Q: The target, a SocA-like Panacea domain antitoxin from Campylobacterales, has a tryptophan next to the end of its chain. What are the sequences?

A: The target is: MKALDVAKYFLFLARSKEAGDTLSNLKIQKMLYYAQGYMLAIFEKPLFDDRIEAWTHGPVVKAVYEQFKKYGSNSISFDELEDFDTDCIANNKDAHELLVLIFDKYGSMGAWELREKTHEEYPWKSSHVASLGNEITQDTIATFFKEENKKEALRLKELQKNDMEINELWP

The starting minibinder is: MSLEEKLDVVAEKIAPKLDPDERKILERYRRIIRRLIRDGSIRNDDTLKSWLRAAKAVINDFRASR

This is the structural model for those sequences.
Amino acid sequence: MKALDVAKYFLFLARSKEAGDTLSNLKIQKMLYYAQGYMLAIFEKPLFDDRIEAWTHGPVVKAVYEQFKKYGSNSISFDELEDFDTDCIANNKDAHELLVLIFDKYGSMGAWELREKTHEEYPWKSSHVASLGNEITQDTIATFFKEENKKEALRLKELQKNDMEINELWP
Amino acid sequence: MSLEEKLDVVAEKIAPKLDPDERKILERYRRIIRRLIRDGSIRNDDTLKSWLRAAKAVINDFRASR
């Protein structure tokens, strides 16, 4: 799927919360990075094929940045959800549960906090080298999340094993 | 049985296994899901199941973090 669709799904989740969370461009970029990393670690497939680049303020998907740069550092308007079809993600069992978990975990963190976290991690650090193409490759991301974030990846995978329990409770 | 009735049946079966803080999370997602059923975002059993699994995963994550 496209990274922009995932970004809009995060906006949809924010709108759906009772308290009305807000998301900035910077925060959404970090959430996209973590969502891709855990998707690669848990399911061994990318969530999206868009390039992630190591920018000054952390990992960025350029197309998503360009879409939301008009908001500056402000909250992205829920008007971006006009005509957005949520079914493509809500019906993807592997993606949907992971995205809700990522949103719950990282959506409550501040954008600056997430920025600092990515700056301490190998994928950004190794790819943020002056005058190089600065792509954070899927291989680099996958290796980090399978090795350095192994405990968290395994924990998230175990949380998703309860699919059978919902079926057992179904009327 | 309607999607809202199925939501309520499943939620009522989950609730007794939860402590008060976990029940608050269940009720939050119960309200979110009901709103999504009513606005047409959730239209069938499989999508409703997907949302209930997501809610349960969040509850399990909360439980594990304590």

That tryptophan, Trp170, lies in the target's tail, against the binder's first and third helices. All structures and binding effects here come from computation, not measurement. The starting design is our first reference.

Q: In the binder's third helix, Leu48 touches target Trp170, and Leu52 touches Ile166 and Trp170. Is the L48M, L52G variant predicted to be better, worse or tied?

A: Far worse. Met48 reaches Trp170 and target Pro171, but Gly52 only grazes its partners. Glycine probably leaves a gap and loosens the helix, though methionine may share the blame.

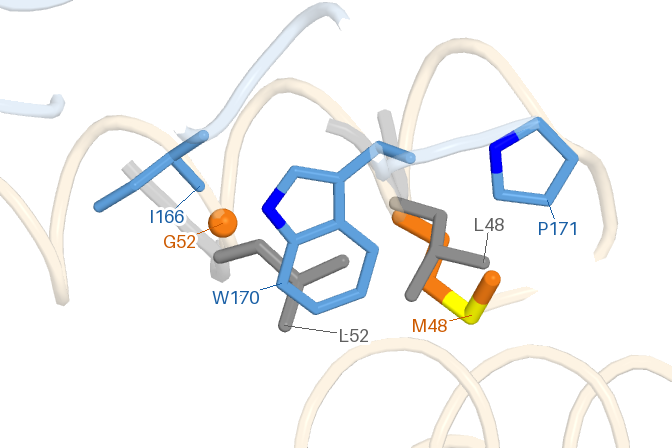
L52G and L48M near target Ile166, Trp170 and Pro171, with old side chains gray, new ones orange and target residues blue. Throughout, dashed lines are the polar contacts of just the one model drawn; the text follows the consensus of the predictions, so the two can differ.

Q: Binder Arg53 lies against target Glu97 and Ile166 and forms a salt bridge with Asp163. Does R53K, with L48Y beside Trp170, reduce predicted affinity?

A: Yes, it seems to drop sharply. The variant has no reliable placement, so contacts cannot explain why. Tyrosine may be too bulky, or lysine a poor stand-in for arginine.

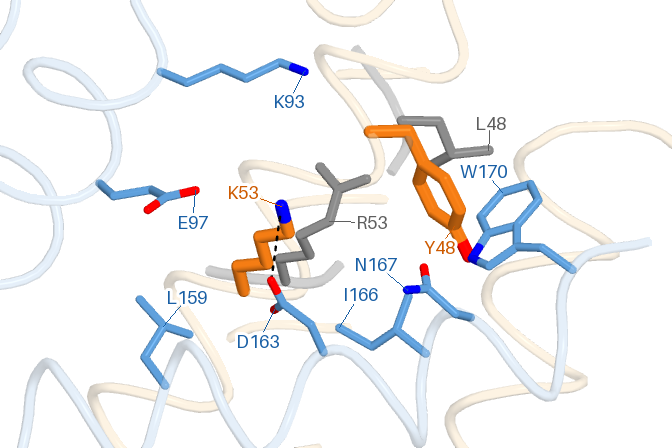
R53K and L48Y with target Glu97, Asp163, Ile166 and Trp170.

Q: Binder Val58, also in the third helix, touches target Asp104. Does predicted binding rise with V58R and, at the leucine facing Ile166 and Trp170, L52W?

A: No, it falls steeply. Trp52 keeps the leucine's partners and Arg58 pairs with Asp104, while binder Ala54 loses target Glu97. Two larger side chains may push the helix out of place.

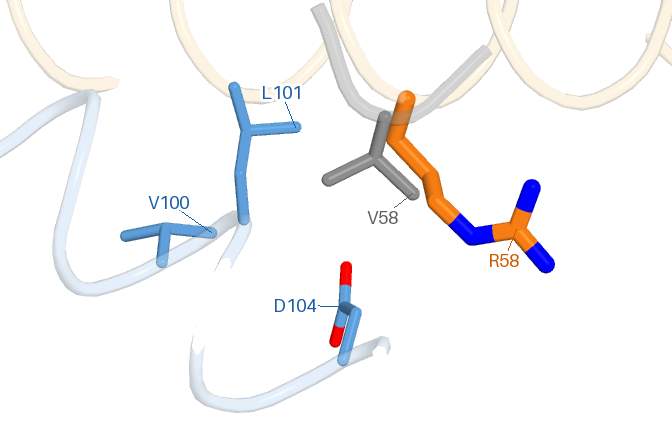
V58R with target Val100, Leu101 and Asp104.

Q: Val10, in the binder's first helix, touches target Leu169 and Trp170; Tyr29, in the second, touches Val100. How would you tag V10Y with Y29N?

A: Worse, by prediction. Tyr10 trades Trp170 for target Ile166, Asn29 has no lasting partner, and binder Ile14 loses Leu169. Lost nonpolar packing at either site could be responsible.

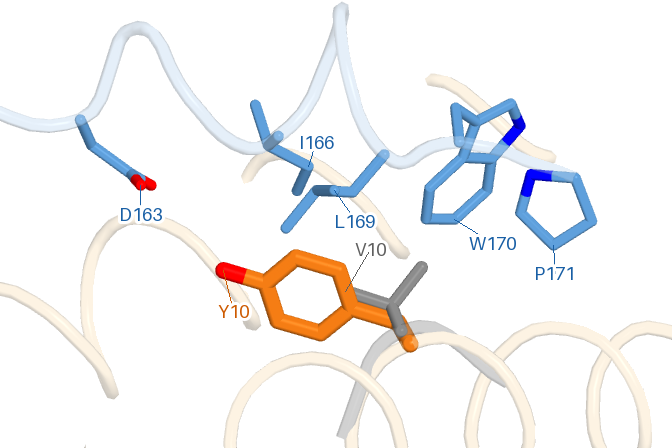
V10Y with target Ile166, Leu169 and Trp170.

Q: Lys6, in the binder's first helix, rests on target Trp170 and Pro171. Does K6R, with L52Q facing Ile166 and Trp170, lower affinity?

A: Yes, the predicted drop is large. Arg6 finds no stable contact, Gln52 only brushes Trp170, and binder Met1 and Val9 release Pro171. A polar amide probably suits this greasy patch poorly.

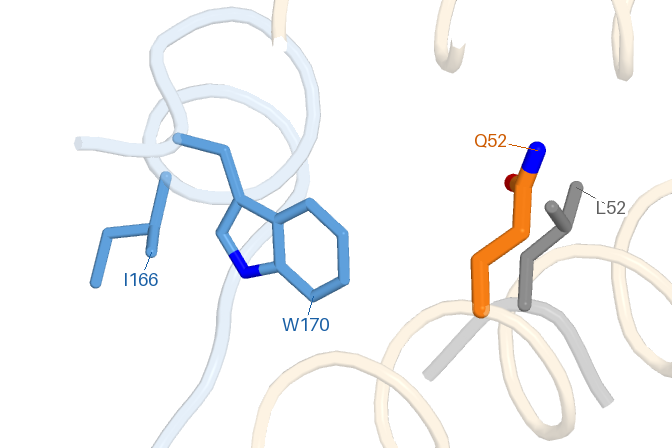
L52Q with target Ile166 and Trp170.

Q: Ile32, in the binder's second helix, touches target Ser16 and Lys17; Ala57, in the third, touches Leu101. Does binding rise after I32M and A57F?

A: Yes, it is predicted to rise, and this variant becomes the reference. Met32 keeps only Ser16, while Phe57 spreads over target Glu97, Leu101, Leu159 and Gln160. The ring plausibly fills space that alanine leaves empty, though neither substitution appears alone.

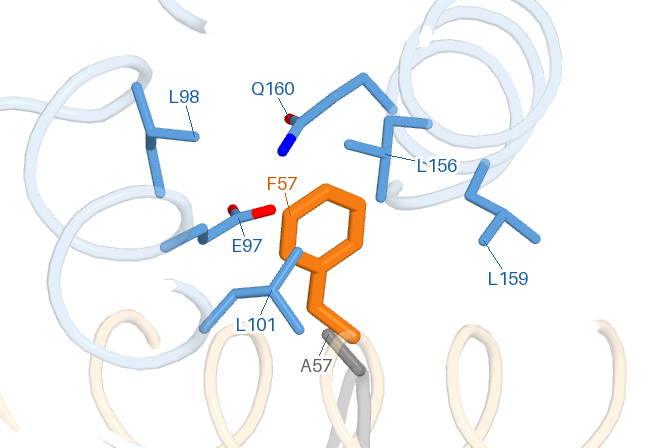
A57F with target Glu97, Leu101, Leu159 and Gln160.

Q: Arg35, in the binder's second helix, hydrogen-bonds to the backbone of target Ser16. Better, worse or tied for R35P, with L52E beside the target's tail?

A: Far worse in the prediction, with no dependable pose to inspect. Proline can disrupt a helix and cannot donate that hydrogen bond, while glutamate brings charge to a nonpolar patch. Either could suffice.

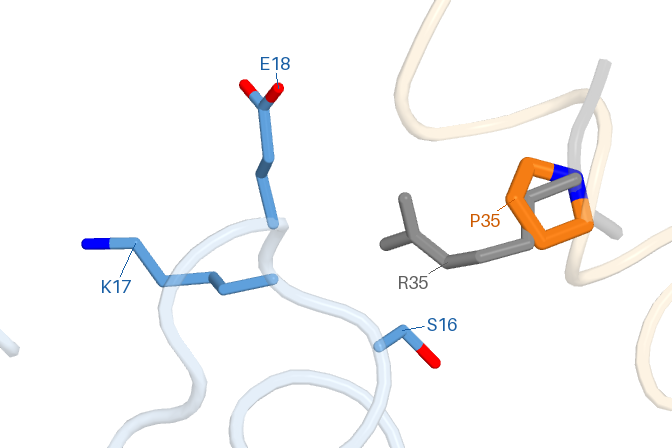
R35P near target Ser16, Lys17 and Glu18, with the variant overlaid on the earlier design's pose.

Q: Binder Lys6 still touches target Trp170 and Pro171, and Arg43, in a loop, forms a salt bridge with Asp87. Do K6L and R43V reduce affinity?

A: Yes, computed affinity decreases. Leu6 keeps both partners, but Val43 holds none, and binder Thr47 loses its hydrogen bond to target Asn91. The lost polar contacts are a plausible cause.

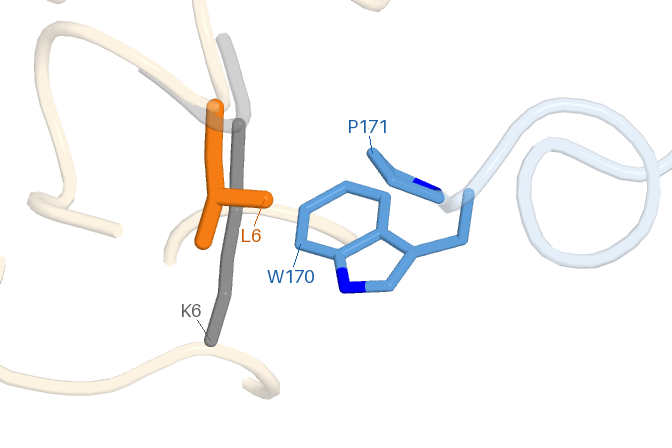
K6L with target Trp170 and Pro171.

Q: In the binder's third helix, Trp51 touches target Phe12, Leu13 and His96. Asp61 touches Leu101 and pairs with Lys105, but sits near the negative Glu152. Does binding rise with W51H and D61Y?

A: Yes, predicted binding rises, making this the reference. His51 keeps only His96. Tyr61 lies against target Leu101 and Leu156 and hydrogen-bonds to Lys105 and Glu152. Relieving charge repulsion while adding packing probably helps, though the histidine's share is unknown.

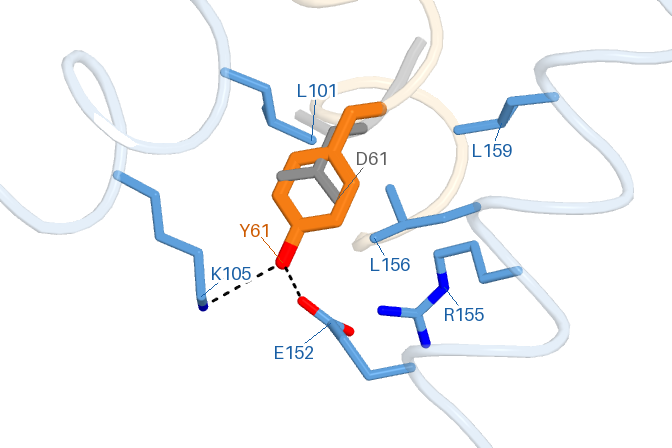
D61Y with target Leu101, Lys105, Glu152 and Leu156.

Q: Binder His51 now rests on target His96, and Lys56, along the same helix, hardly reaches Asp163. What tag fits H51F with K56L?

A: A predicted tie, so the reference stands. Phe51 touches target Ala90 and His96, and Leu56 meets Ile166, but binder Ser50 loses a backbone hydrogen bond to His96. Gains and losses may cancel.

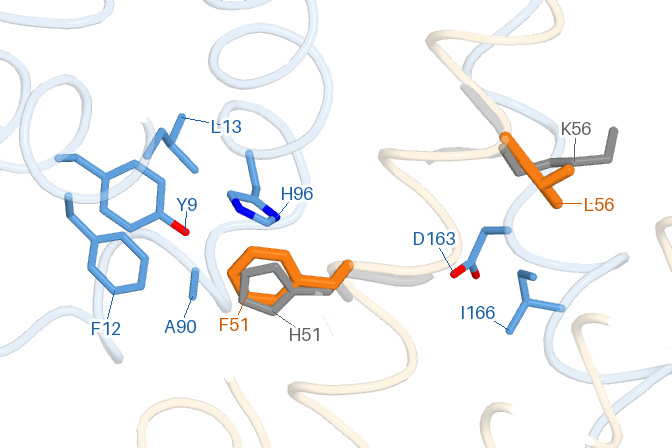
H51F and K56L with target Ala90, His96, Asp163 and Ile166.

Q: In the binder's third helix, Lys49 touches target Ile166 and Trp170 and hydrogen-bonds to Asn167; Phe62 has no regular partner. Do K49F and F62N lower affinity?

A: No, predicted affinity increases, and both join the reference. Phe49 lies against the same target residues, without the hydrogen bond, and Asn62 stays off the interface. A ring likely suits this largely nonpolar surface, though an indirect effect of F62N is possible.

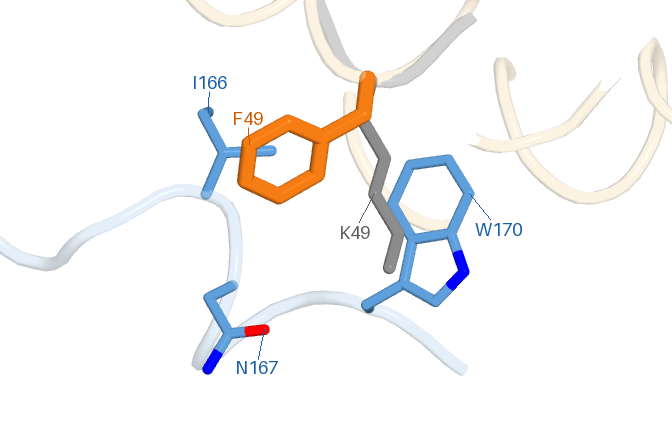
K49F with target Ile166, Asn167 and Trp170.

Q: Lys13, in the binder's first helix, touches target Leu169 and hydrogen-bonds to its backbone. Does binding rise with K13M and, at that new ring, F49H?

A: No, it is predicted to fall. Met13 keeps the packing but cannot make the bond. His49 hydrogen-bonds to target Trp170 yet leaves Ile166 and Asn167. Either loss could matter.

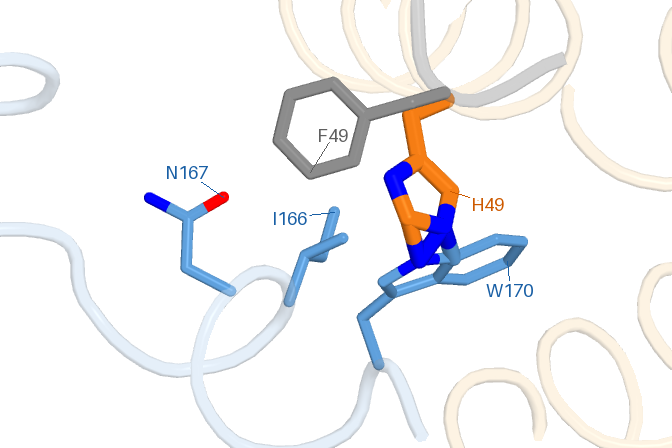
F49H with target Ile166, Asn167 and Trp170.

Q: Leu36, in the binder's second helix, touches target Phe12 and Ser16; Ala54, in the third, touches His96, Glu97 and Val100. How would you tag L36T with A54L?

A: Far worse, as computed, and the binder's placement becomes uncertain. Leucine may not fit where alanine sits so snugly, and threonine may cover Phe12 poorly, but both are guesses.

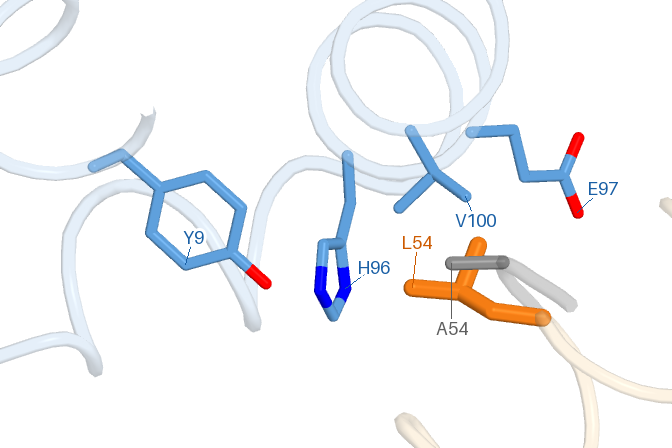
A54L with target His96, Glu97 and Val100.

Q: Binder Ser65, near the end of the third helix, grazes target Glu152. Does S65N, with H51E at the His96 contact, reduce affinity?

A: Yes, predicted affinity drops greatly, and no convincing pose emerges. Since Ser65 makes so little contact, the likelier cause is a negative charge placed near the target's aromatic side chains.

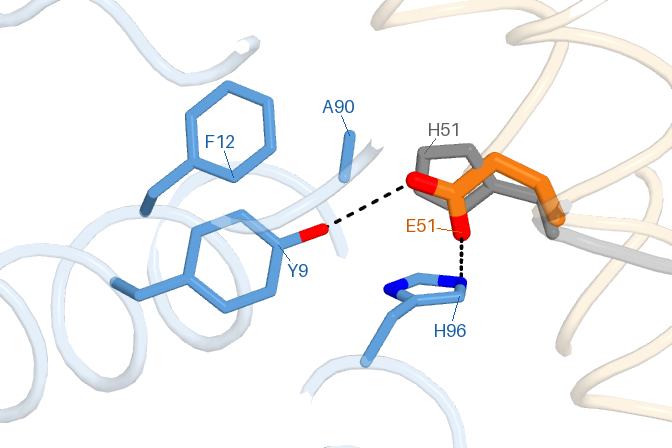
H51E with target Tyr9, Phe12, Ala90 and His96.

Q: Binder Met1 touches target Pro171, and Phe49 covers Ile166, Asn167 and Trp170. Does binding rise after M1W and F49Y?

A: No, it stays about flat in the prediction, and neither is kept. Trp1 still touches Pro171, while Tyr49 retains the phenylalanine's partners and adds target Lys93. Either six-membered ring seems to serve here.

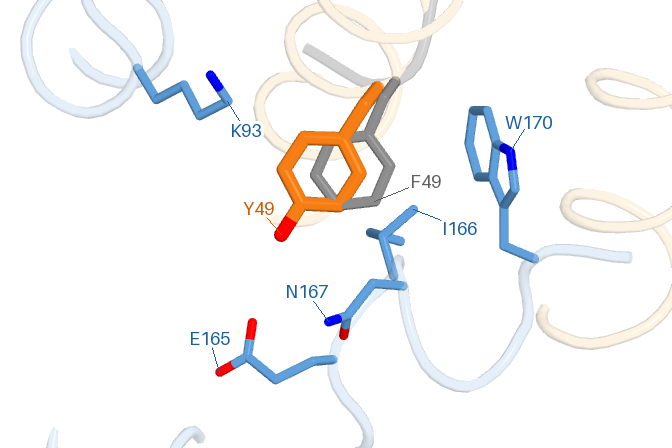
F49Y with target Lys93, Ile166, Asn167 and Trp170.

Q: Binder His51 touches target His96, and Lys56 now forms a salt bridge with Asp163. Better, worse or tied for H51A with K56L?

A: Predicted worse. Ala51 scarcely reaches His96, Leu56 moves to Ile166, and binder Asn60 loses its hydrogen bond to Asp163. The earlier tie with Phe51 and Leu56 hints that the missing ring matters, but that reference lacked a firm salt bridge to lose.

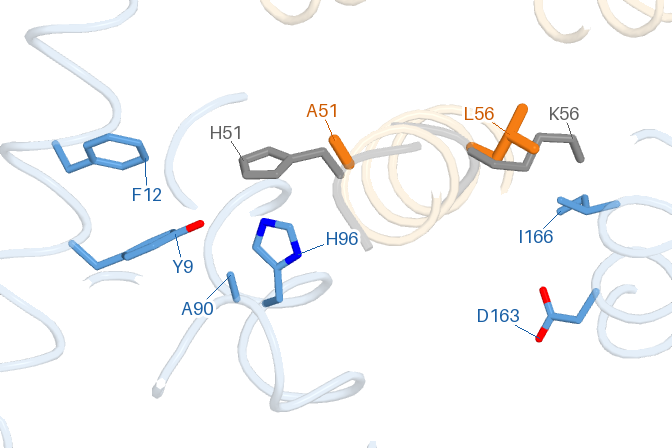
H51A and K56L with target His96, Asp163 and Ile166.

Q: Ile14, in the binder's first helix, touches target Leu169; Asp46, in the third, skims Asn91. Do I14V and D46Y lower affinity?

A: No, predicted affinity seems steady, so the reference remains. Val14 touches Leu169 and Trp170, and Tyr46 rests on Asn91, but the binder's hold on Pro171 slips, perhaps offsetting those gains.

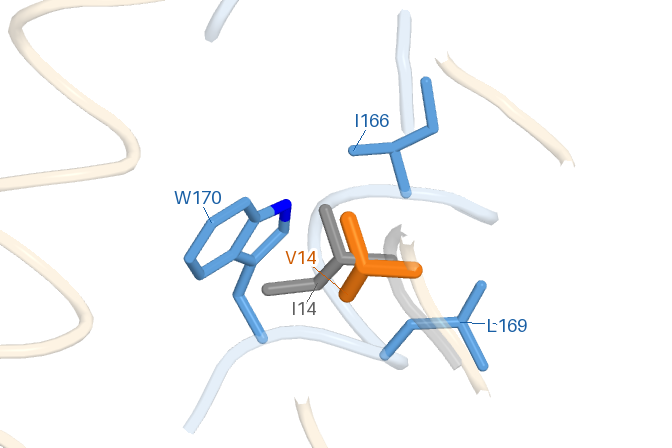
I14V with target Ile166, Leu169 and Trp170.

Q: Which design is best overall?

A: The one carrying I32M, K49F, W51H, A57F, D61Y and F62N: MSLEEKLDVVAEKIAPKLDPDERKILERYRRMIRRLIRDGSIRNDDTLFSHLRAAKFVINYNRASR

It is predicted to bind far better than the start, with a confidently modelled interface.

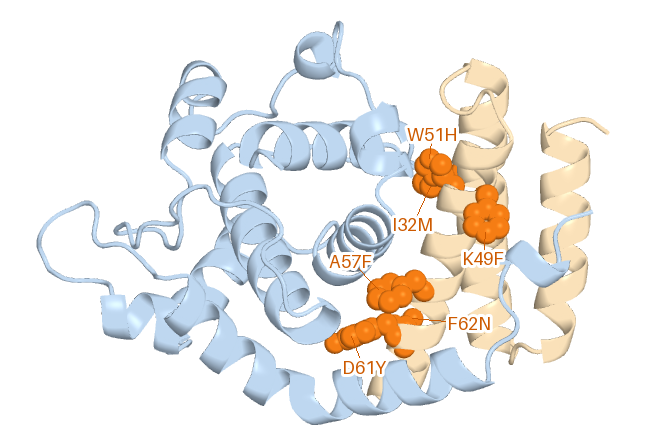
The final complex, with the target pale blue, the binder pale orange and side chains that differ from the start as orange spheres.

Q: What does this target want from a binder?

A: The predictions favor aromatic rings along the binder's third helix: phenylalanine or tyrosine at 49 against target Ile166 and Trp170, phenylalanine at 57 against Leu101 and its neighbors, and tyrosine at 61 between Lys105 and Glu152. At binder position 51, histidine or phenylalanine seems to suit target His96.

They also favor keeping the binder's Val10, Leu48 and Leu52 by the target's tail, Leu36 on Phe12, a small residue at 54, and the backbone hydrogen bonds from Lys13 and Arg35. Because substitutions come in pairs, each preference is an inference. The predictions argue against glutamate or alanine at 51, proline in the second helix, and above all replacing Leu52, where variants with smaller, larger, polar and charged residues all fare far worse.